# Designing a minibinder for glutamine cyclotransferase

The target is glutamine cyclotransferase from Corynebacterium.

Target sequence: MIVAMPSNHRLFTPYAIALCTSLGLLLGGCQSAEQQQPEAMQVEILETRPFDPSVFTQGIEVTDHGLLVSSGMYGQSSIFYRDDQGNRLHEQQLEPELFGEGSTQFGNTVWQLTWRAGEAIERDATTLEQRRRVQYEGEGWGLCSFDDVLVMSDGTSTLRLLDPHSFEERTRLEVQGLSSADSKINELACVQGDDGREVYANVFLSTNVLKISLDDDSAELRGLIDASSVPNRAVSNPDHVLNGIANIPGSDEFWITGKRWPDIYRVRFH

Starting minibinder: NSEEIFELQMEMQDLRLQLVRVMRAEAELEASGSGGSRSPTGKELERTRKRLQRQIEEIHRILLVMMSQ

Backbone model:
Amino acid sequence: MIVAMPSNHRLFTPYAIALCTSLGLLLGGCQSAEQQQPEAMQVEILETRPFDPSVFTQGIEVTDHGLLVSSGMYGQSSIFYRDDQGNRLHEQQLEPELFGEGSTQFGNTVWQLTWRAGEAIERDATTLEQRRRVQYEGEGWGLCSFDDVLVMSDGTSTLRLLDPHSFEERTRLEVQGLSSADSKINELACVQGDDGREVYANVFLSTNVLKISLDDDSAELRGLIDASSVPNRAVSNPDHVLNGIANIPGSDEFWITGKRWPDIYRVRFH
Amino acid sequence: NSEEIFELQMEMQDLRLQLVRVMRAEAELEASGSGGSRSPTGKELERTRKRLQRQIEEIHRILLVMMSQ
């Protein structure tokens, strides 16, 4: 035994930390455990504005055309831009058998998911008129974009990374560090930060918001945001939950709202 | 309890999709000309639509009670 090199206090953290996933407390395993523990975060409400209780909110995103809004429900689904006065611009109704889900702008295109039809709708970004439809496997929930990729959720703990022009799946990433209670990933906001890409996500039927670090081959939970303090003034219904998150470009601020909510909140997470 | 609420919400959405399909079938039958909604098919579609509407209302009432508990 090399007594001079390894001290007894070094042994309190041996390979158990290096195998920390299975053995506990030793060595560099401490770094792995800390990387797997999300920051507990809170919501600061900066502003409250009227929203639209007729919207079954499935997606929002700030754009140069206004707030892009995707609204769900069979027979009632639509997509439109909302201006500063609350007017709906370029509203397009979906076919009654389609349930509108997340949406995002990429260049001159808007992509809109459907819940269970296995279809995404490619739209002109100015008029929101449908150009074509593409097929994908399974359900579609949330959608947001970076400058070279779409990020899609499907109500599981995975994120799909898609080609923004073809909608073809490049890869799927299991989000590391989620509890089972936080595994139904819903609406998304993509944020290009100085330190890398972040995805902010609603969790289905939860007031938790996930802050996810994203790169080409991994997704990790970095922050768990408790949004339970954000008022829900919607007509009482189990469906009328927190859903809808949009980054305000060039800032650390977001719009958040919910399904059938009469309010939209400008917030910061800390 | 939240799993039960989720299951009822999914059932209600399945019924709403069926309802939309029946209503579309009623509209297409009416547009097809003579016999339309008065036909045996049209009367069956109407009965189905009304049944689906009642089922959706019942699930909605159950959800409201569960939420008020």

Every structure and binding change here is a model's prediction for that variant, not a measurement.

## Candidate 1

The template, meaning the best design so far, is initially the starting binder. What does Leu17→Thr do in its first helix?

Result: It scores far below the template. Leu17 rests against the target's Tyr74 and Glu97, whereas the threonine variant has no reliable modelled placement. A short, polar side chain probably cannot cover the tyrosine ring as leucine does.

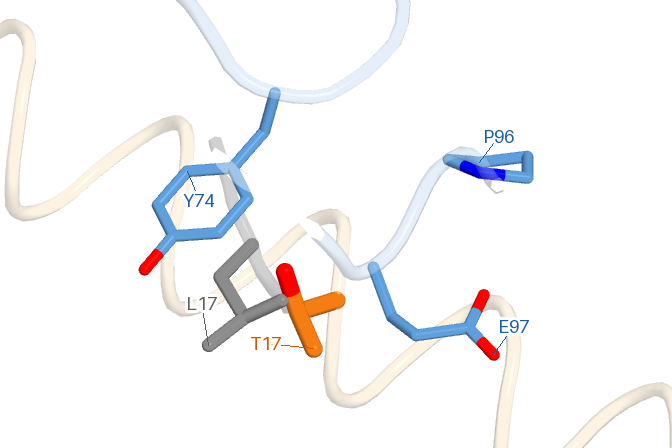
Leu17→Thr beside Tyr74, Pro96 and Glu97, with the old side chain gray, the new one orange and target residues blue. Throughout, dashed lines are the polar contacts of just the one model drawn; a bond that most other predictions lack is treated as absent in the text.

## Candidate 2

How does Leu64→Glu fare in the binder's second helix?

Result: The replacement is predicted to be harmless. Leucine only grazes the target's Ser236, and glutamate grazes Ser236 and Pro238, so this position seems peripheral enough to accept a charge. Elsewhere, binder His60 gains a hydrogen bond to Asn237, while binder Val20 loses touch with Glu97. The template stays.

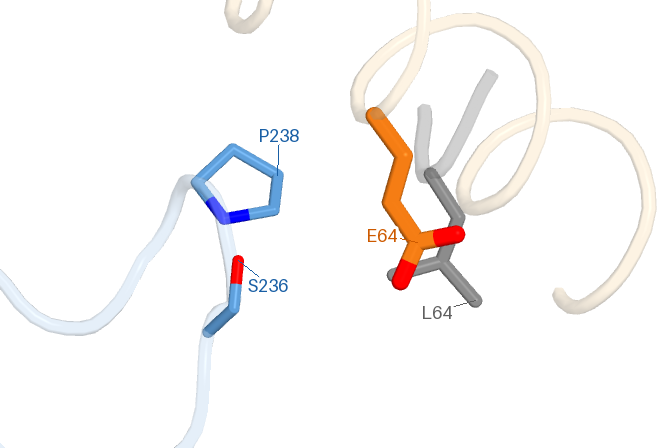
Leu64→Glu with the target's Ser236 and Pro238.

## Candidate 3

What follows from Arg16→Phe in the first helix?

Result: It is predicted to be very harmful. Arg16 lies against the target's Met73, and with phenylalanine the model cannot place the binder confidently. Aromatic rings often pack well against methionine, but this site may need arginine's flexibility or charge.

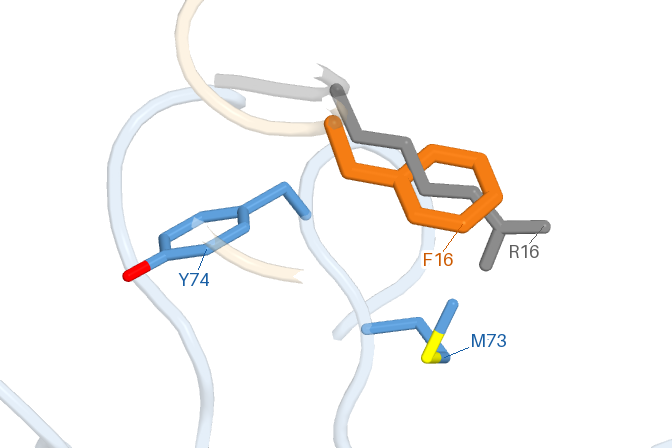
Arg16→Phe near the target's Met73 and Tyr74.

## Candidate 4

What about one replacement in each helix, Leu17→Ile + Leu63→Ile?

Result: The pair scores far below the template. Leu17 had met the target's Tyr74 and Glu97, and Leu63 its Pro238, but the variant's position is uncertain. Isoleucine branches closer to the backbone than leucine, which could spoil either fit; we cannot tell which.

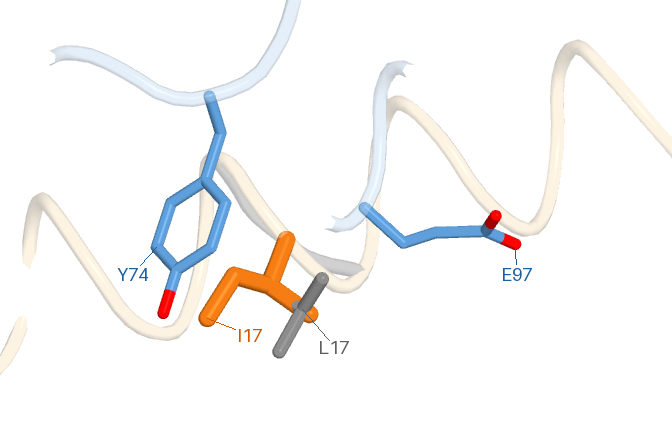
Leu17→Ile overlaid on the template's pose, with the target's Tyr74 and Glu97.

## Candidate 5

Where does Leu64→Ser leave the design?

Result: It scores about level with the template, which is retained. Leucine's faint contact with the target's Ser236 gives way to an equally faint one with Pro238. Binder His60 now hydrogen-bonds to Asn237 and leans on Pro238, without evident gain. Position 64 apparently needs little bulk.

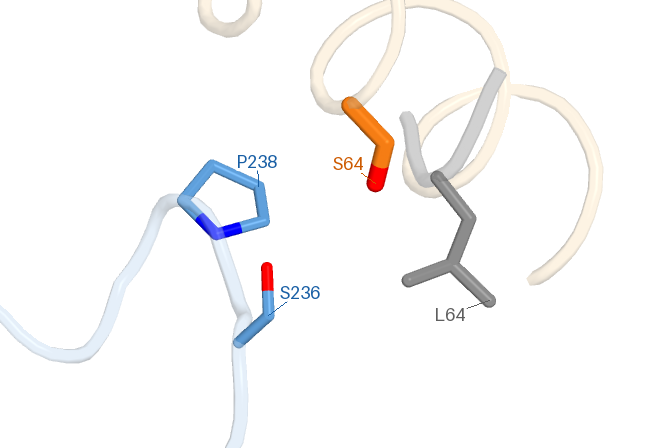
Leu64→Ser alongside the target's Ser236 and Pro238.

## Candidate 6

How does Arg21→Lys, in the first helix, compare?

Result: The replacement is predicted to be harmless, and the template is unchanged. Arginine just brushes the target's Glu97, while lysine settles against it. Both put a flexible, positive side chain near this acid, which may explain the tie.

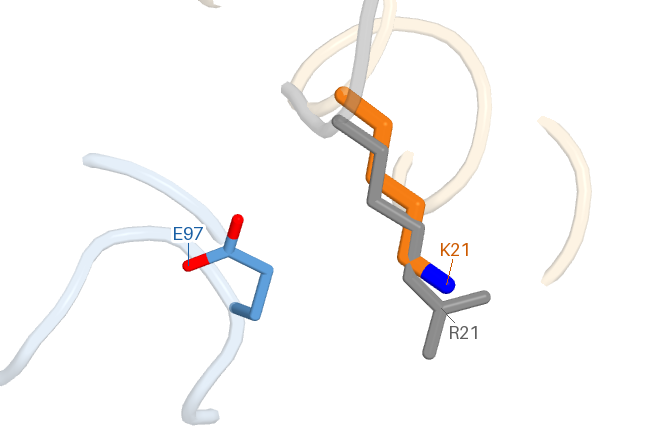
Arg21→Lys next to the target's Glu97.

## Candidate 7

One turn further along, what does Arg24→Thr do?

Result: It scores above the template and takes its place. Arg24 had rested on the target's Glu97 and formed a salt bridge with it; threonine merely skims Pro96. In the new template, binder Arg21 bridges to Glu97 instead. Perhaps one arginine serves this acid better than two crowded together, though the contacts do not establish that.

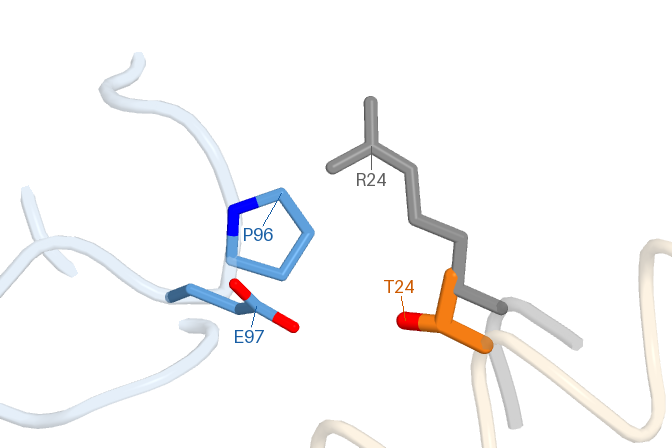
Arg24→Thr with the target's Pro96 and Glu97.

## Candidate 8

With Thr24 in place, what is the effect of Leu17→Met?

Result: The replacement is predicted to be very harmful. Leucine's packing against the target's Tyr74 and Glu97 gives way to a complex the model cannot settle on. Methionine is hydrophobic and similar in size, but unbranched, so shape probably matters here as well as greasiness.

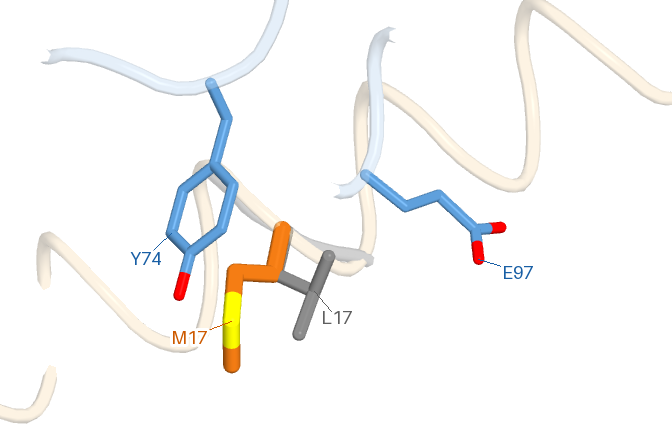
Leu17→Met superimposed on the template's pose, beside the target's Tyr74 and Glu97.

## Candidate 9

What happens with Phe6→Tyr + Arg21→His, both in the first helix?

Result: Together they score far below the template. Phe6 had lain against the target's Lys184 and Phe204, and Arg21 had paired with Glu97; no dependable pose remains. Tyrosine adds a hydroxyl that needs room and a partner, while histidine is shorter than arginine and mostly uncharged. Either could be responsible.

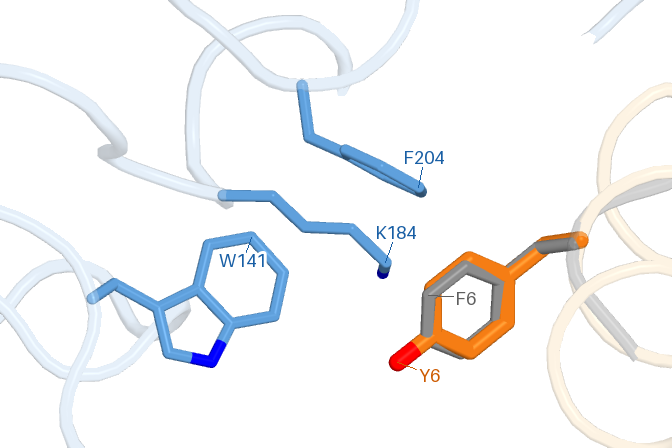
Phe6→Tyr laid onto the template's pose, with the target's Trp141, Lys184 and Phe204.

## Candidate 10

How does Leu64→Glu fare on the template carrying Thr24?

Result: The two score about the same, so leucine stays. It lightly touches the target's Ser236, Asn237 and Pro238, whereas glutamate lies more firmly on Pro238. An added contact at this edge need not improve the prediction.

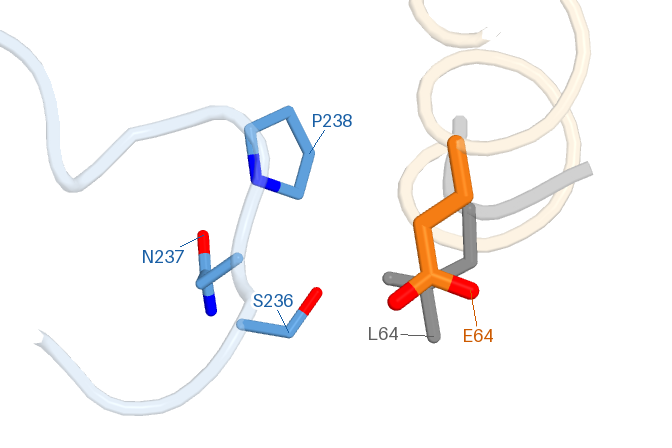
Leu64→Glu by the target's Ser236, Asn237 and Pro238.

## Candidate 11

What does Arg16→Tyr bring?

Result: It is predicted to be harmful. In this template, Arg16 both lies on the target's Met73 and forms a salt bridge with Asp239. Tyrosine keeps the methionine contact but loses the bridge. Together with the phenylalanine result, this suggests that a ring cannot stand in for a long, positive side chain.

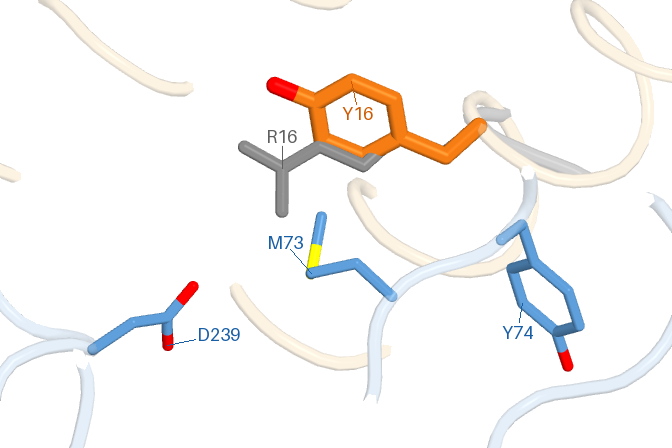
Arg16→Tyr with the target's Met73, Tyr74 and Asp239.

## Candidate 12

Nearer the start of the first helix, how does Gln9→Met do?

Result: It scores far above the template and is carried forward. Glutamine touched the target's Leu205 and made hydrogen bonds to Asp239 and the backbone of Pro238. Methionine gives up those bonds and nestles against Phe204, Leu205, Pro238 and Asp239. This patch is largely nonpolar, so covering it plausibly outweighs hydrogen bonds that water could also supply.

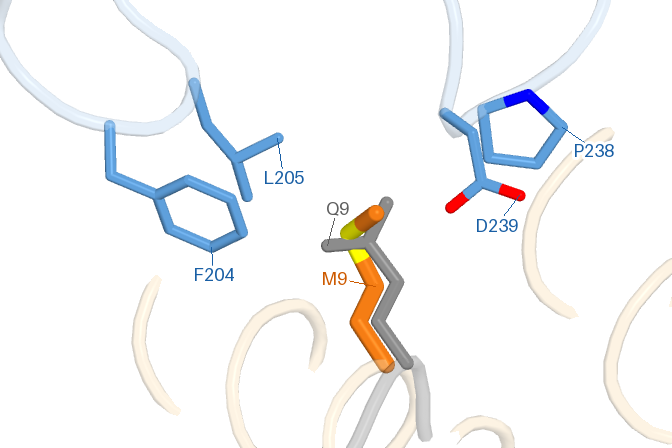
Gln9→Met among the target's Phe204, Leu205, Pro238 and Asp239.

## Candidate 13

With Met9 added, what comes of Glu3→Lys + Leu17→Val in the same helix?

Result: The combination is predicted to be very harmful. Glu3 had just reached the target's Lys184, and lysine finds no stable partner. Valine keeps Tyr74 but loses Glu97, as does binder Val20. Earlier results make position 17 the likelier cause, but the charge reversal could contribute.

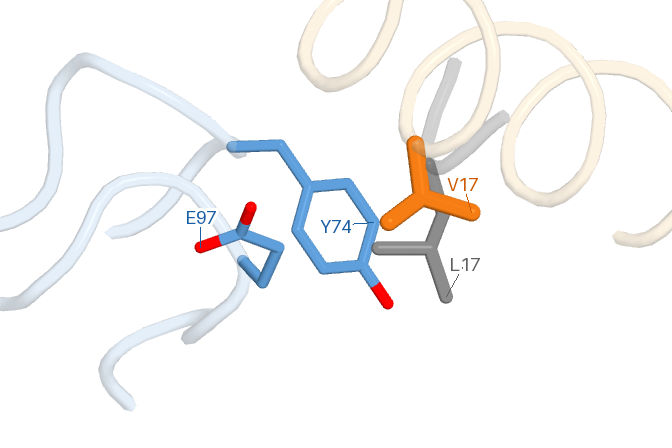
Leu17→Val near the target's Tyr74 and Glu97.

## Candidate 14

And what does Leu64→Glu do in the presence of Met9?

Result: It is predicted to be harmless but is not adopted. Both side chains rest on the target's Pro238, while binder Val20 loses its Glu97 contact. Glutamate's nonpolar stem may be all that this proline contact requires.

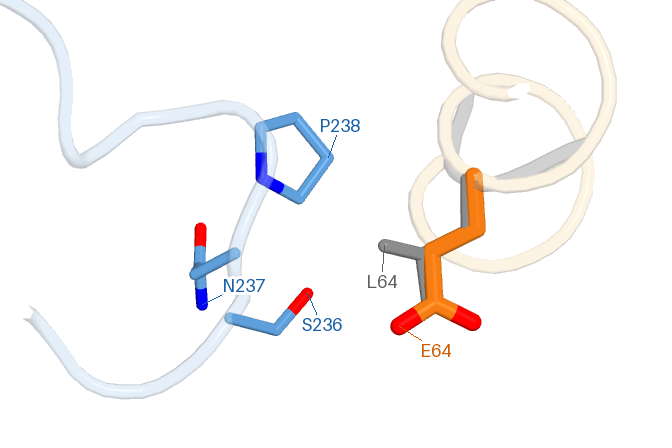
Leu64→Glu and the target's Ser236, Asn237 and Pro238.

## Candidate 15

What is the effect of Met12→Val in the first helix?

Result: It scores on a par with the template, which stands. Met12 only brushes the target's Asp239, and valine makes no lasting contact. Binder Leu64 gains Asn237, while Met9 loses Asp239 and Val20 loses Glu97. Position 12 appears to contribute little.

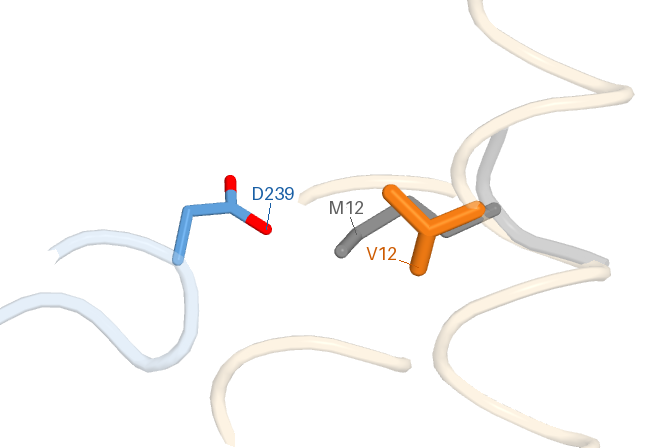
Met12→Val with the target's Asp239.

## Candidate 16

How does the design respond to Leu17→Pro?

Result: It scores far below the template. Proline still touches the target's Tyr74, but binder positions 17, 20 and 21 all lose Glu97, including Arg21's salt bridge. Leu64 gains Asn237, evidently too little to compensate. Proline lacks leucine's reach and cannot donate a backbone hydrogen bond, so it may also distort the helix.

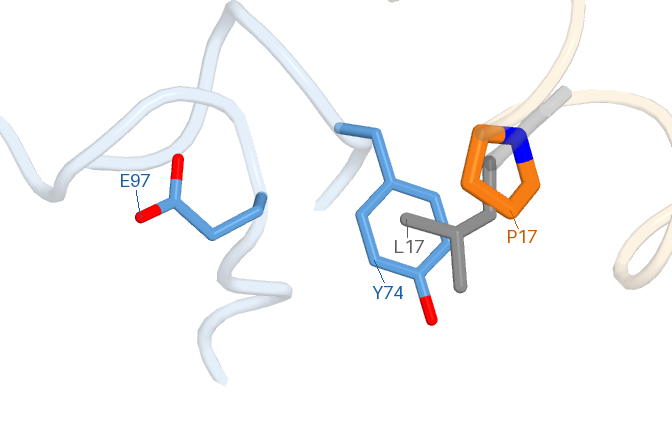
Leu17→Pro beside the target's Tyr74 and Glu97.

## Candidate 17

In the second helix, what do we get from His60→Ser + Arg61→Gln?

Result: The pair is predicted to be helpful and enters the template. Serine, like histidine, only skims the target's Asn237 and Pro238, and neither residue at 61 makes steady contact. Binder Leu64 now rests on Asn237, but it also did so in candidates that did not improve. The contacts do not explain the gain, and neither replacement can be credited alone.

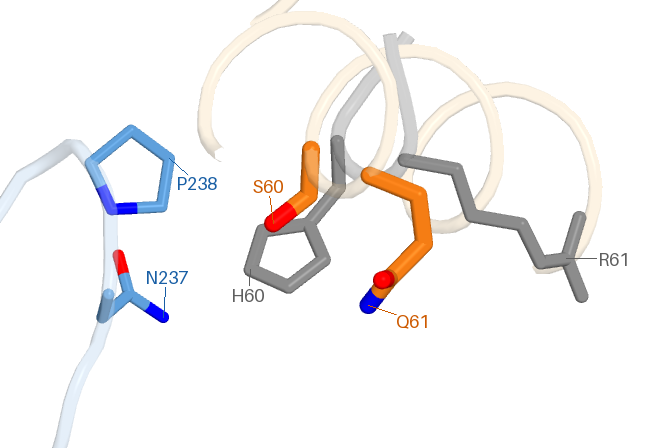
His60→Ser + Arg61→Gln with the target's Asn237 and Pro238.

## Candidate 18

What follows from Val20→Tyr + Gln61→Arg, one in each helix?

Result: This candidate scores far below the template. Val20 had fitted against the target's Tyr74, Pro96 and Glu97; tyrosine meets Gly75 and Pro96 instead. Binder Leu17 and Arg21 lose their packing on Glu97, although Gln13 gains a hydrogen bond to Asp239 and Ser60 settles on Pro238. Position 61 still has no steady partner. The bulky ring may displace the helix, but the restored arginine could share the blame.

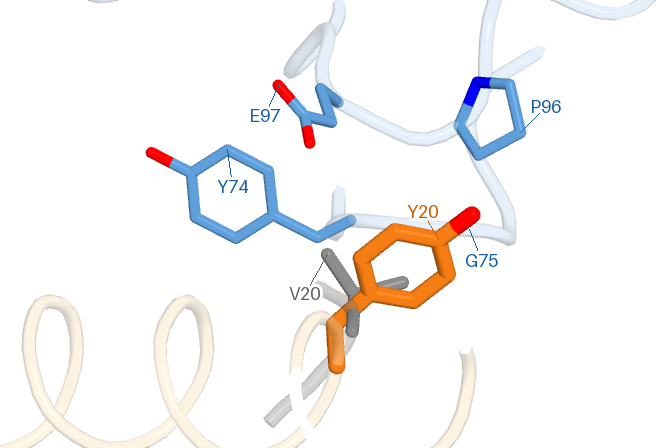
Val20→Tyr amid the target's Tyr74, Gly75, Pro96 and Glu97.

## What this target wants

The best design is candidate 17, carrying Gln9→Met + Arg24→Thr + His60→Ser + Arg61→Gln. It scores far above the starting binder, with a confidently predicted interface.

Final sequence: NSEEIFELMMEMQDLRLQLVRVMTAEAELEASGSGGSRSPTGKELERTRKRLQRQIEEISQILLVMMSQ

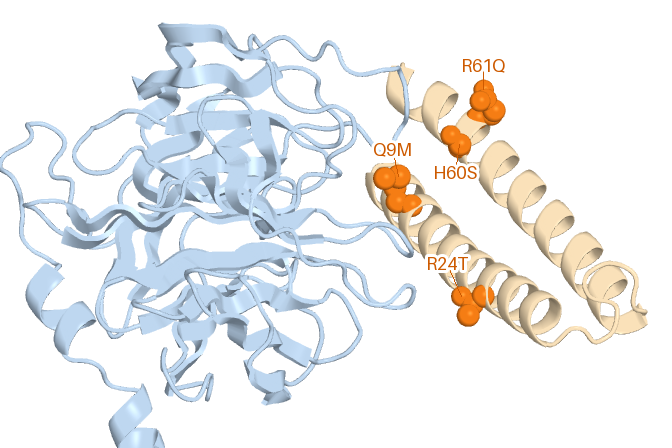
The whole final complex, with the target pale blue, the binder pale orange and side chains that differ from the start as orange spheres.

The predictions favor a first helix that lays nonpolar side chains across the target's loops. Binder Met9, the largest gain, covers Leu205, Pro238 and Asp239. Nearby, binder Phe6 meets Lys184 and Phe204, Met10 meets Trp115 and Phe204, and Gln13 rests on Trp115. Further along, the predictions favor leucine at 17, against Tyr74 and Glu97. Compact Val20 sits beside it, although it was never replaced alone.

Three salt bridges accompany this packing: binder Asp14 with Arg116, Arg16 with Asp239, and Arg21 with Glu97. Position 16 does better with arginine than with a ring, 21 tolerated lysine in the starting design, and 24 does better with threonine than arginine.

The second helix covers the target's Pro238 with Leu63, Leu64 and Met67. Position 64 also accepts polar side chains, and Ser60 and Gln61 are favored as a pair.

The predictions argue against disturbing Leu17, even with a similar hydrophobic residue, and against aromatics at 16. On the weaker evidence of paired replacements, they also discourage tyrosine at 6 or 20, histidine at 21, isoleucine at 63 and lysine at 3.